The target was a WG repeat-containing protein from Oscillospiraceae.

Target sequence: MGAAKKGAEVNAAYTPEYLARRRAWAGLFARDNFQEEEMVPLSGGYRLVTRSYAGVVNGCRLTGSRNVLWDRSGKRLGFFETHDDEGEFAEIISHRNGREYLIFRRELYGYSVLDLHSGEEFHFVPRAMLEGRETFIWTGVCYNPENNILAVSGCFWACPWGTLLLDFSNPMTETGWVDIHAALDAGYERYDDMEFRMWRGTDLILDCRNQRDGQVEEVVLERTAYEAWLRAIKE

Starting minibinder sequence: MKIKERYEAAREGNIDELIEYQEYQILHGSDIMLRESFRFIVRYFKRKKPELLEEFIKKMLEVAEKHKEAHLYESFMKVIEEELS

Modelled complex:
């Protein structure tokens, strides 16, 4: 019945509270907490060198990583620290504006963007995370230069596996998103999962698990439908 | 990916795989991932496979007792109490 409304949470990434939290956990990355180093190849010849850590900081056992992004020639392009040990992703997109971006997470919730040309970073950390409330966990992305939309794969805790859409015309700025389950008429009643498969031109192709029989079926969402949803959250 | 694999194991009702994963979290994981992964499994079973919840909880309590010296033992028992209350 209702169109998708504000999918965005309040961004806490630049608040003193969040910055203090990151400072308080800096001890995780002490040498004695180091576990292993791994190289993760990314598209375009980029590589992410990840050093994992686990240890007790202020009575809490934490896990995390220190990550360095390298280009094909071995030039260091970026650095970031994460606080989580699963559901990680870091993906390169080639934007229609001619720039490349790394999309990644520093926390279990939220996302970050690194402009590989300028070195500028944008971070989104939902205030819900600081309040102990769950939000959507990003696990993958697929940018479509034909429509400037980023499809986001992931899940809420408790279920289901889902798909978000973001207007990605300006990657370094905060925008809202459409939760496809919420936008589709009776989406949560009809489908357990609505998993992103691919963009086919501007058609959004999902593999959706029917709630009644558990069978996976293809759902095709045309541009006019999802663009209407994206316009609605902007107003 | 690990989150997706856990979701699929829960959908399939694969209690042994889920127990193995939670045991890994007690021994090697973080406070937040232990809490969130256990919370996910319990809430998924409550909603989609309630017939499996009692068995999962019983096995998780057995695993917790086996690892009561682990740093995360007290955190885990707190999470159990919170999700089952």
């Amino acid at each position: 019945m209702g169109a998708a409304k504000k999918g965005a949470e309040v961004n806490a990434a630049y608040t003193p509270e969040y910055l203090a939290r990151r400072r308080a956990w800096a001890g995780l990355f002490a040498r004695d907490n180091f576990q292993e180093e791994e190289m993760v190849p990314l598209s375009g010849g980029y590589r992410l060198v990840t050093r994992s850590y686990a240890g007790v900081v202020n009575g809490c056992r934490l896990t995390g990583s220190r990550n360095v992004l390298w280009d094909r020639s071995g030039k260091r392009l970026g650095f970031f620290e994460t606080h989580d040990d699963e559901g990680e992703f870091a993906e390169i997109i080639s934007h229609r504006n001619g720039r490349e971006y790394l999309i990644f997470r520093r926390e279990l919730y939220g996302y970050s963007v690194l402009d590989l040309h300028s070195g500028e970073e944008f971070h989104f950390v939902p205030r819900a995370m600081l309040e102990g409330r769950e939000t959507f966990i990003w696990t993958g992305v697929c940018y479509n230069p034909e429509n400037n939309i980023l499809a986001v794969s992931g899940c809420f805790w408790a279920c289901p596996w889902g798909t978000l859409l973001l207007d990605f015309s300006n990657p370094m700025t905060e925008t809202g998103w459409v939760d496809i389950h919420a936008a589709l008429d009776a989406g949560y009643e009809r489908y357990d999962d609505m998993e992103f498969r691919m963009w086919r031109g501007t058609d959004l192709i999902l593999d959706c698990r029917n709630q009644r029989d558990g069978q996976v079926e293809e759902v095709v969402l045309e541009r006019t439908a999802y663009e209407a949803w994206l316009r609605a959250i902007k107003e | 990916m690990k989150i997706k694999e856990r979701y699929e194991a829960a959908r399939e009702g694969n209690i042994d795989e889920l127990i193995e994963y939670q045991e890994y979290q007690i021994l090697h994981g973080s406070d937040i991932m232990l809490r969130e992964s256990f919370r996910f499994i319990v809430r998924y079973f409550k909603r989609k496979k309630p017939e499996l919840l009692e068995e999962f909880i019983k096995k998780m309590l057995e695993v917790a007792e086996k690892h009561k010296e682990a740093h995360l033992y007290e955190s885990f028992m707190k999470v159990i109490e919170e999700e089952l209350s």

All structures and binding outcomes described here were computational predictions, and none was measured.

The first candidate carried the binder mutation S30M and was expected to fall far short of the starting design in binding the target. The binder's S30 lay in the loop before helix 3, against target residues L62 and T63. With methionine there, the complex could not be modelled with confidence, so no new contacts could be assigned. The longer side chain may have been too large for a loop held so close to the target. The starting sequence remained the working design.

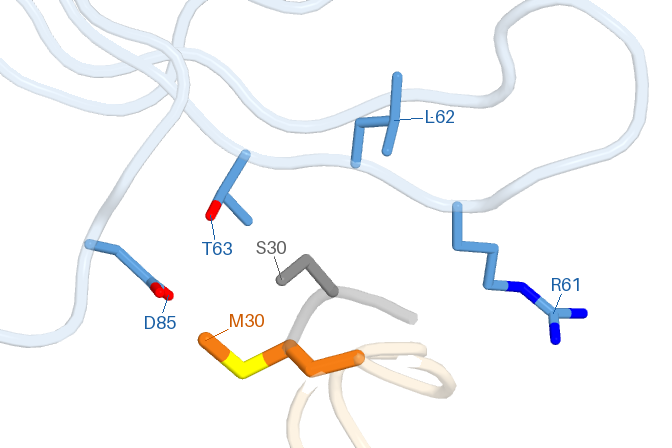
S30M is shown near target residues R61, L62, T63 and D85, with the old side chain in gray, the new one in orange and the target's residues in blue. These views use one predicted model apiece and draw its polar contacts as dashes; a bond that most other predictions lack is treated as absent in the text.

Predicted binding after F40H was about the same. In helix 3 of the binder, F40 had rested on the target's W157. Histidine kept a ring against that tryptophan and added packing and a hydrogen bond with the target's E134. Elsewhere the gains and losses were mixed: the binder's M33 reached W157, for example, while its E36 lost a hydrogen bond to the same residue. These changes may have cancelled, and the mutation was not kept.

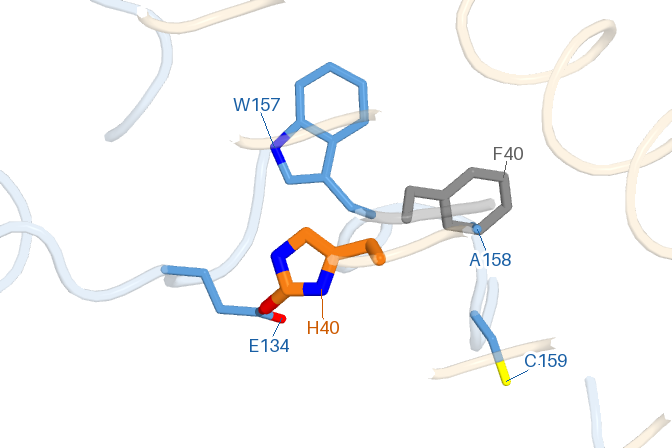
F40H is shown with target residues E134, W157, A158 and C159.

Modelling L34M suggested better binding to the target. Neither leucine nor methionine at this helix 3 position made a steady contact with the target, and the only change at the interface was that the binder's Y7 stopped packing on the target's W161. The contacts therefore did not explain the gain, although the more flexible methionine might have altered how the binder's own helices fitted together. This candidate became the working design.

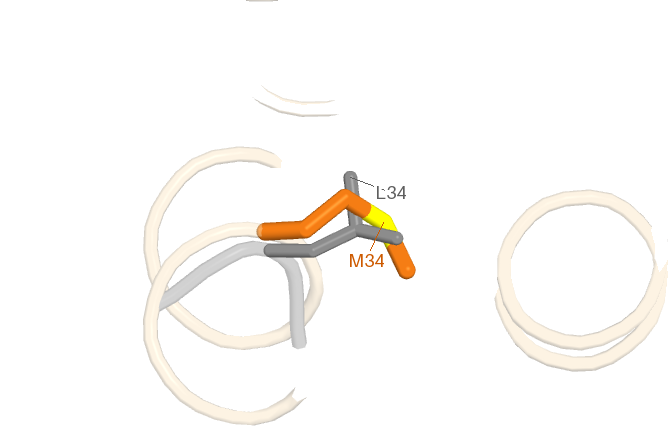
L34M is shown with no target residue close enough to be drawn.

Following G29F, the binder was predicted to bind much more weakly. The loop residue G29 had formed a backbone hydrogen bond with the target's R61. Phenylalanine lost that bond and leaned on the target's E86 instead. The binder's neighboring H28 also lost its backbone bond to R61, although its I26 gained one. Glycine can adopt backbone angles that are unfavorable for other residues, and the loop probably needed that freedom, or simply the lack of a side chain, to lie properly against the target. G29 was retained.

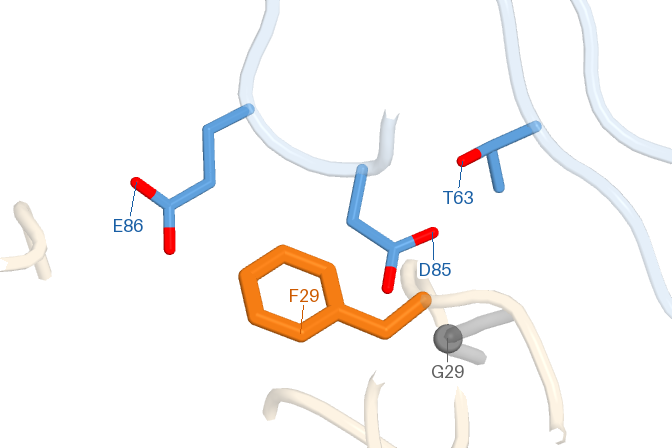
G29F is shown with target residues T63, D85 and E86.

When R11S, D31N, E36T and R43M were introduced together, predicted binding declined steeply. In helix 1 of the binder, R11 had formed a salt bridge with the target's D193 while lying against the like-charged R209. In helix 3, D31 had paired its backbone with that of the target's R61, E36 had packed on W157 near the like-charged E134, and R43 had only grazed A158. The candidate gave no reliable bound structure. Serine could not have preserved the salt bridge, but with four charges removed at once, no single mutation could be blamed. All four were discarded.

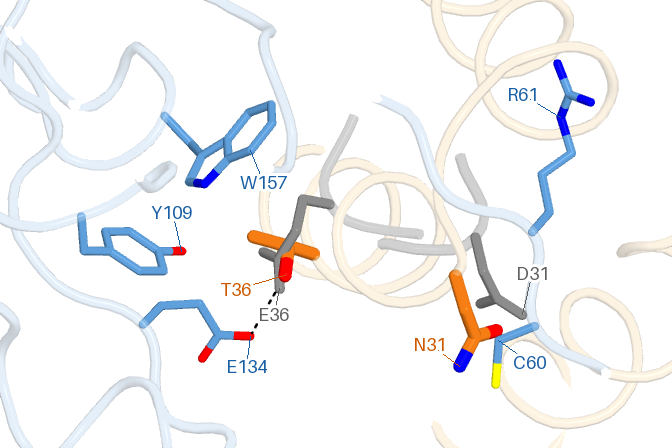
E36T and D31N are shown with target residues C60, R61, Y109, E134 and W157.

With R11K, Y21G, D31S and F40R in place, the models pointed to much poorer binding. The binder's K11 kept the salt bridge to the target's D193, S31 kept the backbone pairing with R61, and R40 lay against I137 and W157. Glycine at position 21, in helix 2, gave up only a faint contact with the target's E86. The binder's E36 traded its packing on W157 for a hydrogen bond to the target's Y109. So much was preserved that the contacts hardly accounted for the loss. Glycine may have destabilized the helix, or arginine may have suited its nonpolar neighbors poorly, but neither was tested alone. The working design was unchanged.

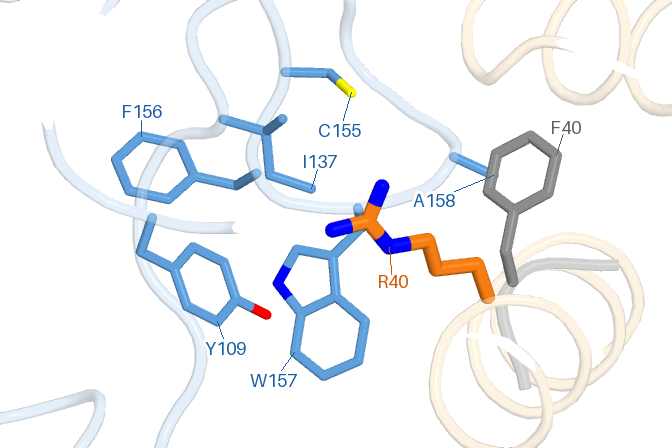
F40R is shown with target residues Y109, I137, C155, F156, W157 and A158.

Given I32F, the candidate was expected to surpass the working design in binding. Near the start of binder helix 3, isoleucine had barely reached the target's R21 and W25. Phenylalanine packed against the target's D84 and L108, suggesting that its broad ring filled space that isoleucine had left open. Contacts also appeared farther away, with the binder's I3 meeting the target's T139, Y7 returning to W161 and Q25 forming a hydrogen bond with E86. I32F was carried forward alongside L34M.

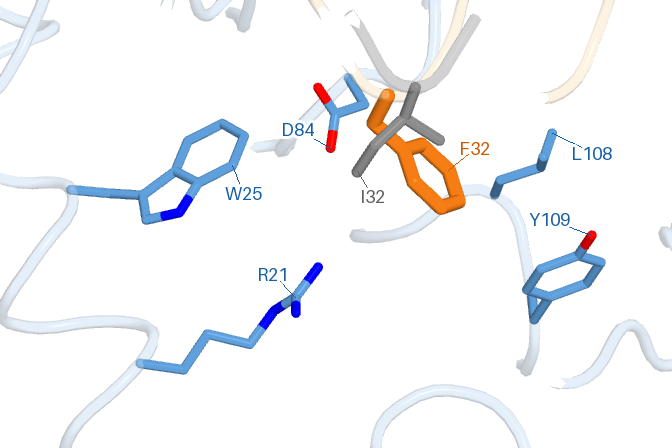
I32F is shown with target residues R21, W25, D84, L108 and Y109.

Computed binding after R6L, Q25L, L72N and L84M was stronger. In binder helix 1, position 6 exchanged a salt bridge with the target's E86 for leucine packing on W157. In helix 2, position 25 exchanged a hydrogen bond with E86 for packing on that same residue. In helix 5, N72 rested on the target's R61, which leucine had only brushed, while position 84 stayed clear of the target. The binder's I3 also gained contact with I137 and W157, and its R11 added a salt bridge to E195. Burying more nonpolar surface around W157 may have outweighed the lost polar bonds, though the credit belonged to the set as a whole. All four mutations entered the working design.

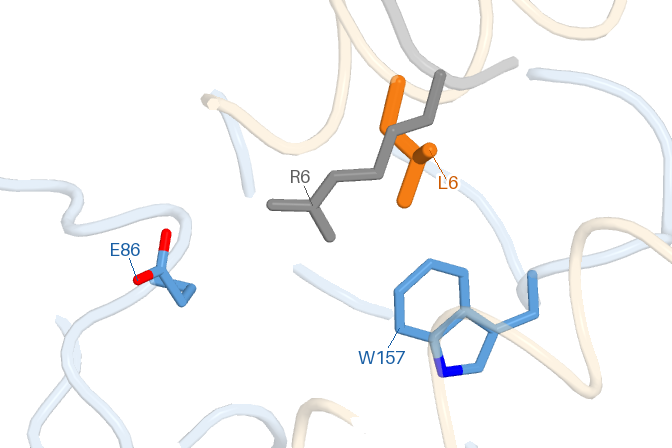
R6L is shown with target residues E86 and W157.

Modelling R11L suggested poorer binding. The binder's arginine had bridged the target's D193 and E195, at the price of sitting near the positive R209. Leucine removed that repulsion and packed on R209, but it gave up the salt bridges, and the binder's I3 lost contact with I137. Attraction to the acidic pair appeared to be worth more than relief from the nearby like charge. R11 stayed.

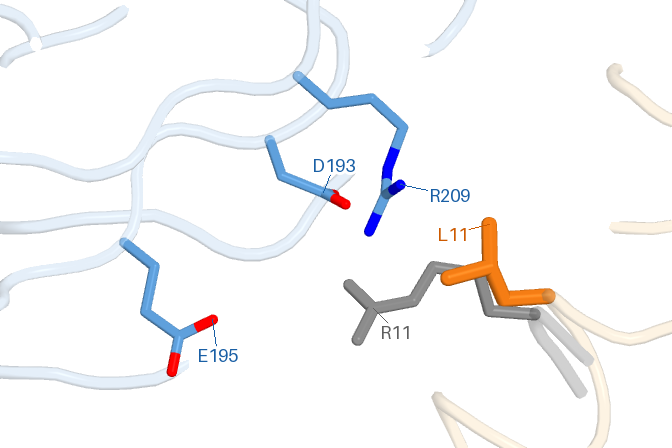
R11L is shown with target residues D193, E195 and R209.

Following M1K, I3D, L27M and Y44F, the binder was expected to bind more weakly. Its I3, in helix 1, had nestled among the target's L108, I137, T139 and W157. Aspartate kept only T139 from that group and formed a salt bridge with the target's R105, while the binder's K1 gained a backbone hydrogen bond with G87. Positions 27 and 44 lost marginal contacts with the target's R61 and A158, respectively, and the binder's R11 and R47 lost salt bridges to E195 and D192. Placing a charge in a largely hydrophobic patch was a plausible cause, but I3D was not isolated. None of the mutations was kept.

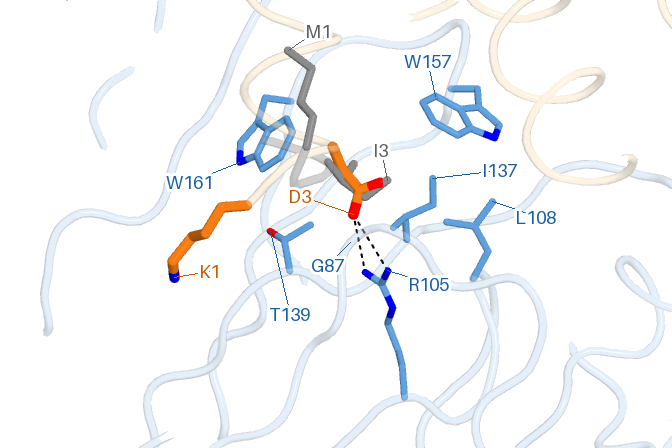
I3D and M1K are shown with target residues G87, R105, L108, I137, T139, W157 and W161.

When H71Y was introduced, predicted binding held roughly steady. The binder's H71, in the loop before helix 5, had touched the target's V56. Tyrosine extended the packing to G59, C60 and R61 and formed a hydrogen bond with the backbone of G59. The wider contact brought no clear benefit, perhaps because this edge of the interface contributed little. Histidine was retained.

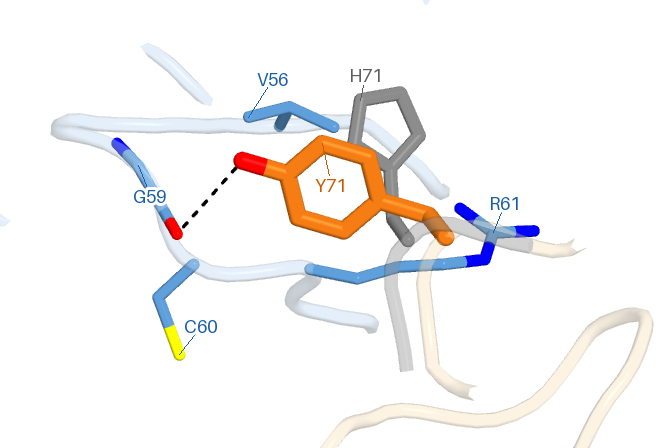
H71Y is shown with target residues V56, G59, C60 and R61.

With Y7F in place, the binder was modelled as binding less well. In helix 1, Y7 had packed on the target's P160, W161 and D193 and formed hydrogen bonds with D193 and the W161 backbone. Phenylalanine still packed on P160 and W161 and also reached C155, but those hydrogen bonds disappeared. So did the salt bridges from the binder's R11 to E195 and from its R43 to E134. Because the two side chains differ only by a hydroxyl, the comparison suggested that this group helped fix the ring, and perhaps the helix, in position. Y7 stayed.

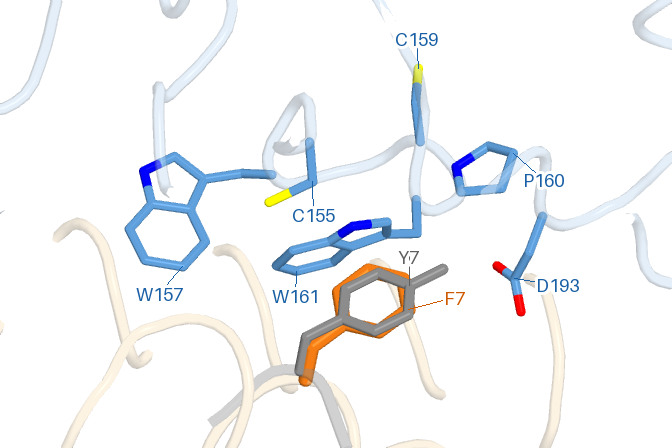
Y7F is shown with target residues C155, W157, C159, P160, W161 and D193.

Given K4E, the candidate was expected to fall short of the working design. The binder's K4, also in helix 1, had lain against the target's W161 and formed a salt bridge with E195. Glutamate preserved the packing but lost the bridge, with no other change in contacts. This part of the target evidently favored a positive partner, and the charge reversal was not adopted.

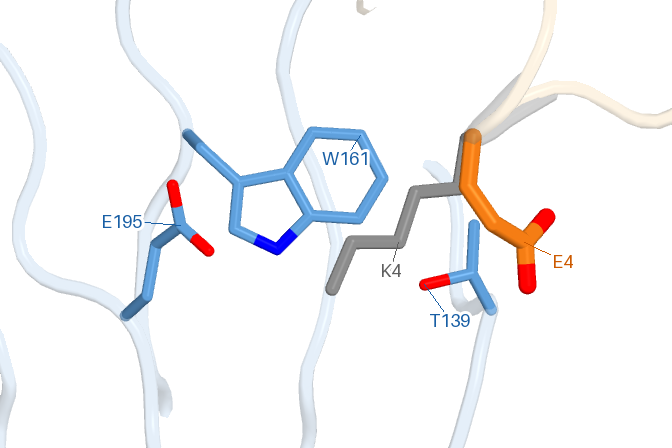
K4E is shown with target residues T139, W161 and E195.

Predicted binding after N72Q was essentially unchanged. Both amides packed against the target's R61 from binder helix 5. Glutamine's extra methylene neither added a contact nor removed one, suggesting that the position tolerated a small change in length. The working design kept N72.

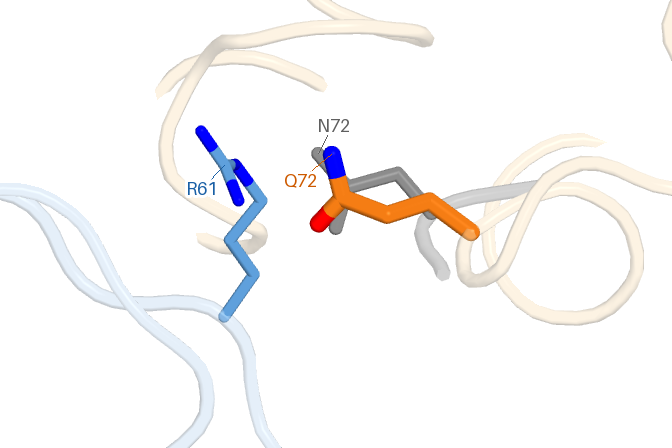
N72Q is shown with target residue R61.

Modelling G29V suggested far poorer binding. Valine lost the glycine's backbone hydrogen bond to the target's R61 and only skimmed R61, T63 and E86. The binder's D31 came away from C60, its M33 from E86 and its I3 from I137, while its N-terminal end found new contacts with the target's E88. Phenylalanine had broken the same backbone bond, so the difficulty seemed to lie in replacing glycine, whether with a large ring or a smaller branched side chain. The mutation was rejected.

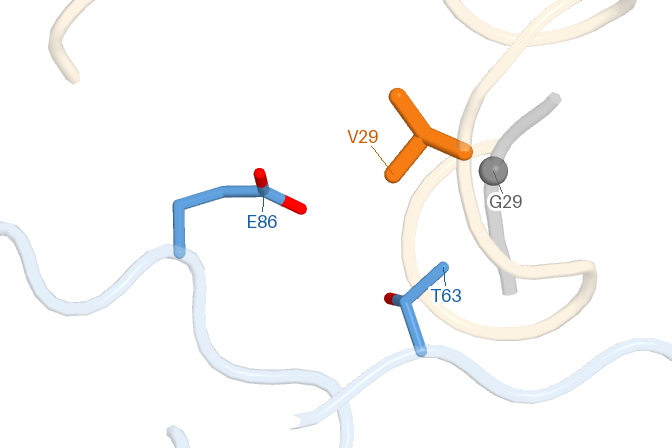
G29V is shown with target residues T63 and E86.

Following Y21V, S30R, F32Y and R47L, the binder was predicted to bind much more weakly. In the working design, its S30 packed on the target's L62, T63 and D84 and formed a hydrogen bond with D84. Arginine kept only L62 and bonded to the backbone of the target's H83, but it approached the target's positive R21. The binder's Y32 kept L108 and gained a hydrogen bond to Y109 while losing D84. In helix 3, L47 gave up arginine's salt bridge to the target's D192 and its hydrogen bond to the A158 backbone, and in helix 2, V21 lost a slight contact with E86. The result agreed with S30M in suggesting little room at position 30, although the other mutations could also have contributed. The set was discarded.

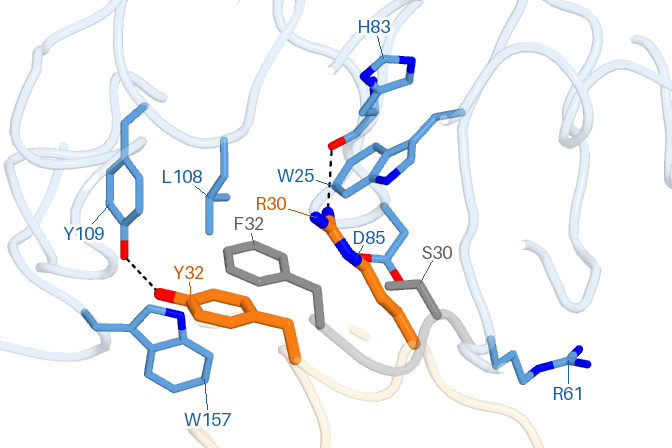
S30R and F32Y are shown with target residues W25, R61, H83, D85, L108, Y109 and W157.

The best design overall was thus the one carrying R6L, Q25L, I32F, L34M, L72N and L84M. Its interface was modelled with confidence, and it was predicted to bind far better than the starting design.

Final sequence: MKIKELYEAAREGNIDELIEYQEYLILHGSDFMMRESFRFIVRYFKRKKPELLEEFIKKMLEVAEKHKEAHNYESFMKVIEEEMS

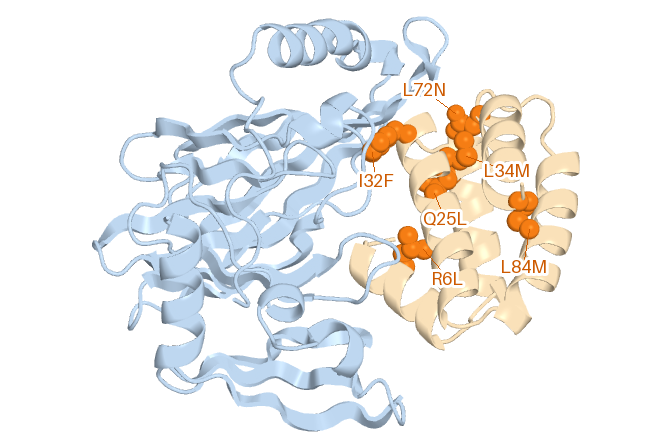
The whole final complex is shown with the target in pale blue, the binder in pale orange and the side chains that differ from the start as orange spheres.

Taken together, the predictions favored nonpolar cover for the target's L108, I137 and W157, supplied by the binder's I3, L6, F32 and M33. An aromatic ring at position 32 had the most direct support, whereas leucines at 6 and 25 were favored only as part of a group. Methionine at 34 was also preferred, for reasons the contacts did not reveal. Near the target's W161, D193 and E195, the models called for tyrosine with its hydroxyl at binder position 7 and positive side chains at 4 and 11, with R47 and K48 meeting the nearby D192. Along the target strand from C60 to T63, they favored a close-fitting binder loop, with glycine at 29, a small serine at 30 and backbone pairing from residue 31.

Binder positions 40, 71 and 72 accepted the similar side chains tried singly, without a predicted gain. The changes to avoid, by these predictions, were replacing G29, enlarging S30, removing the Y7 hydroxyl, reversing the charge at 4 or removing it at 11, and, less certainly, placing a charge at position 3.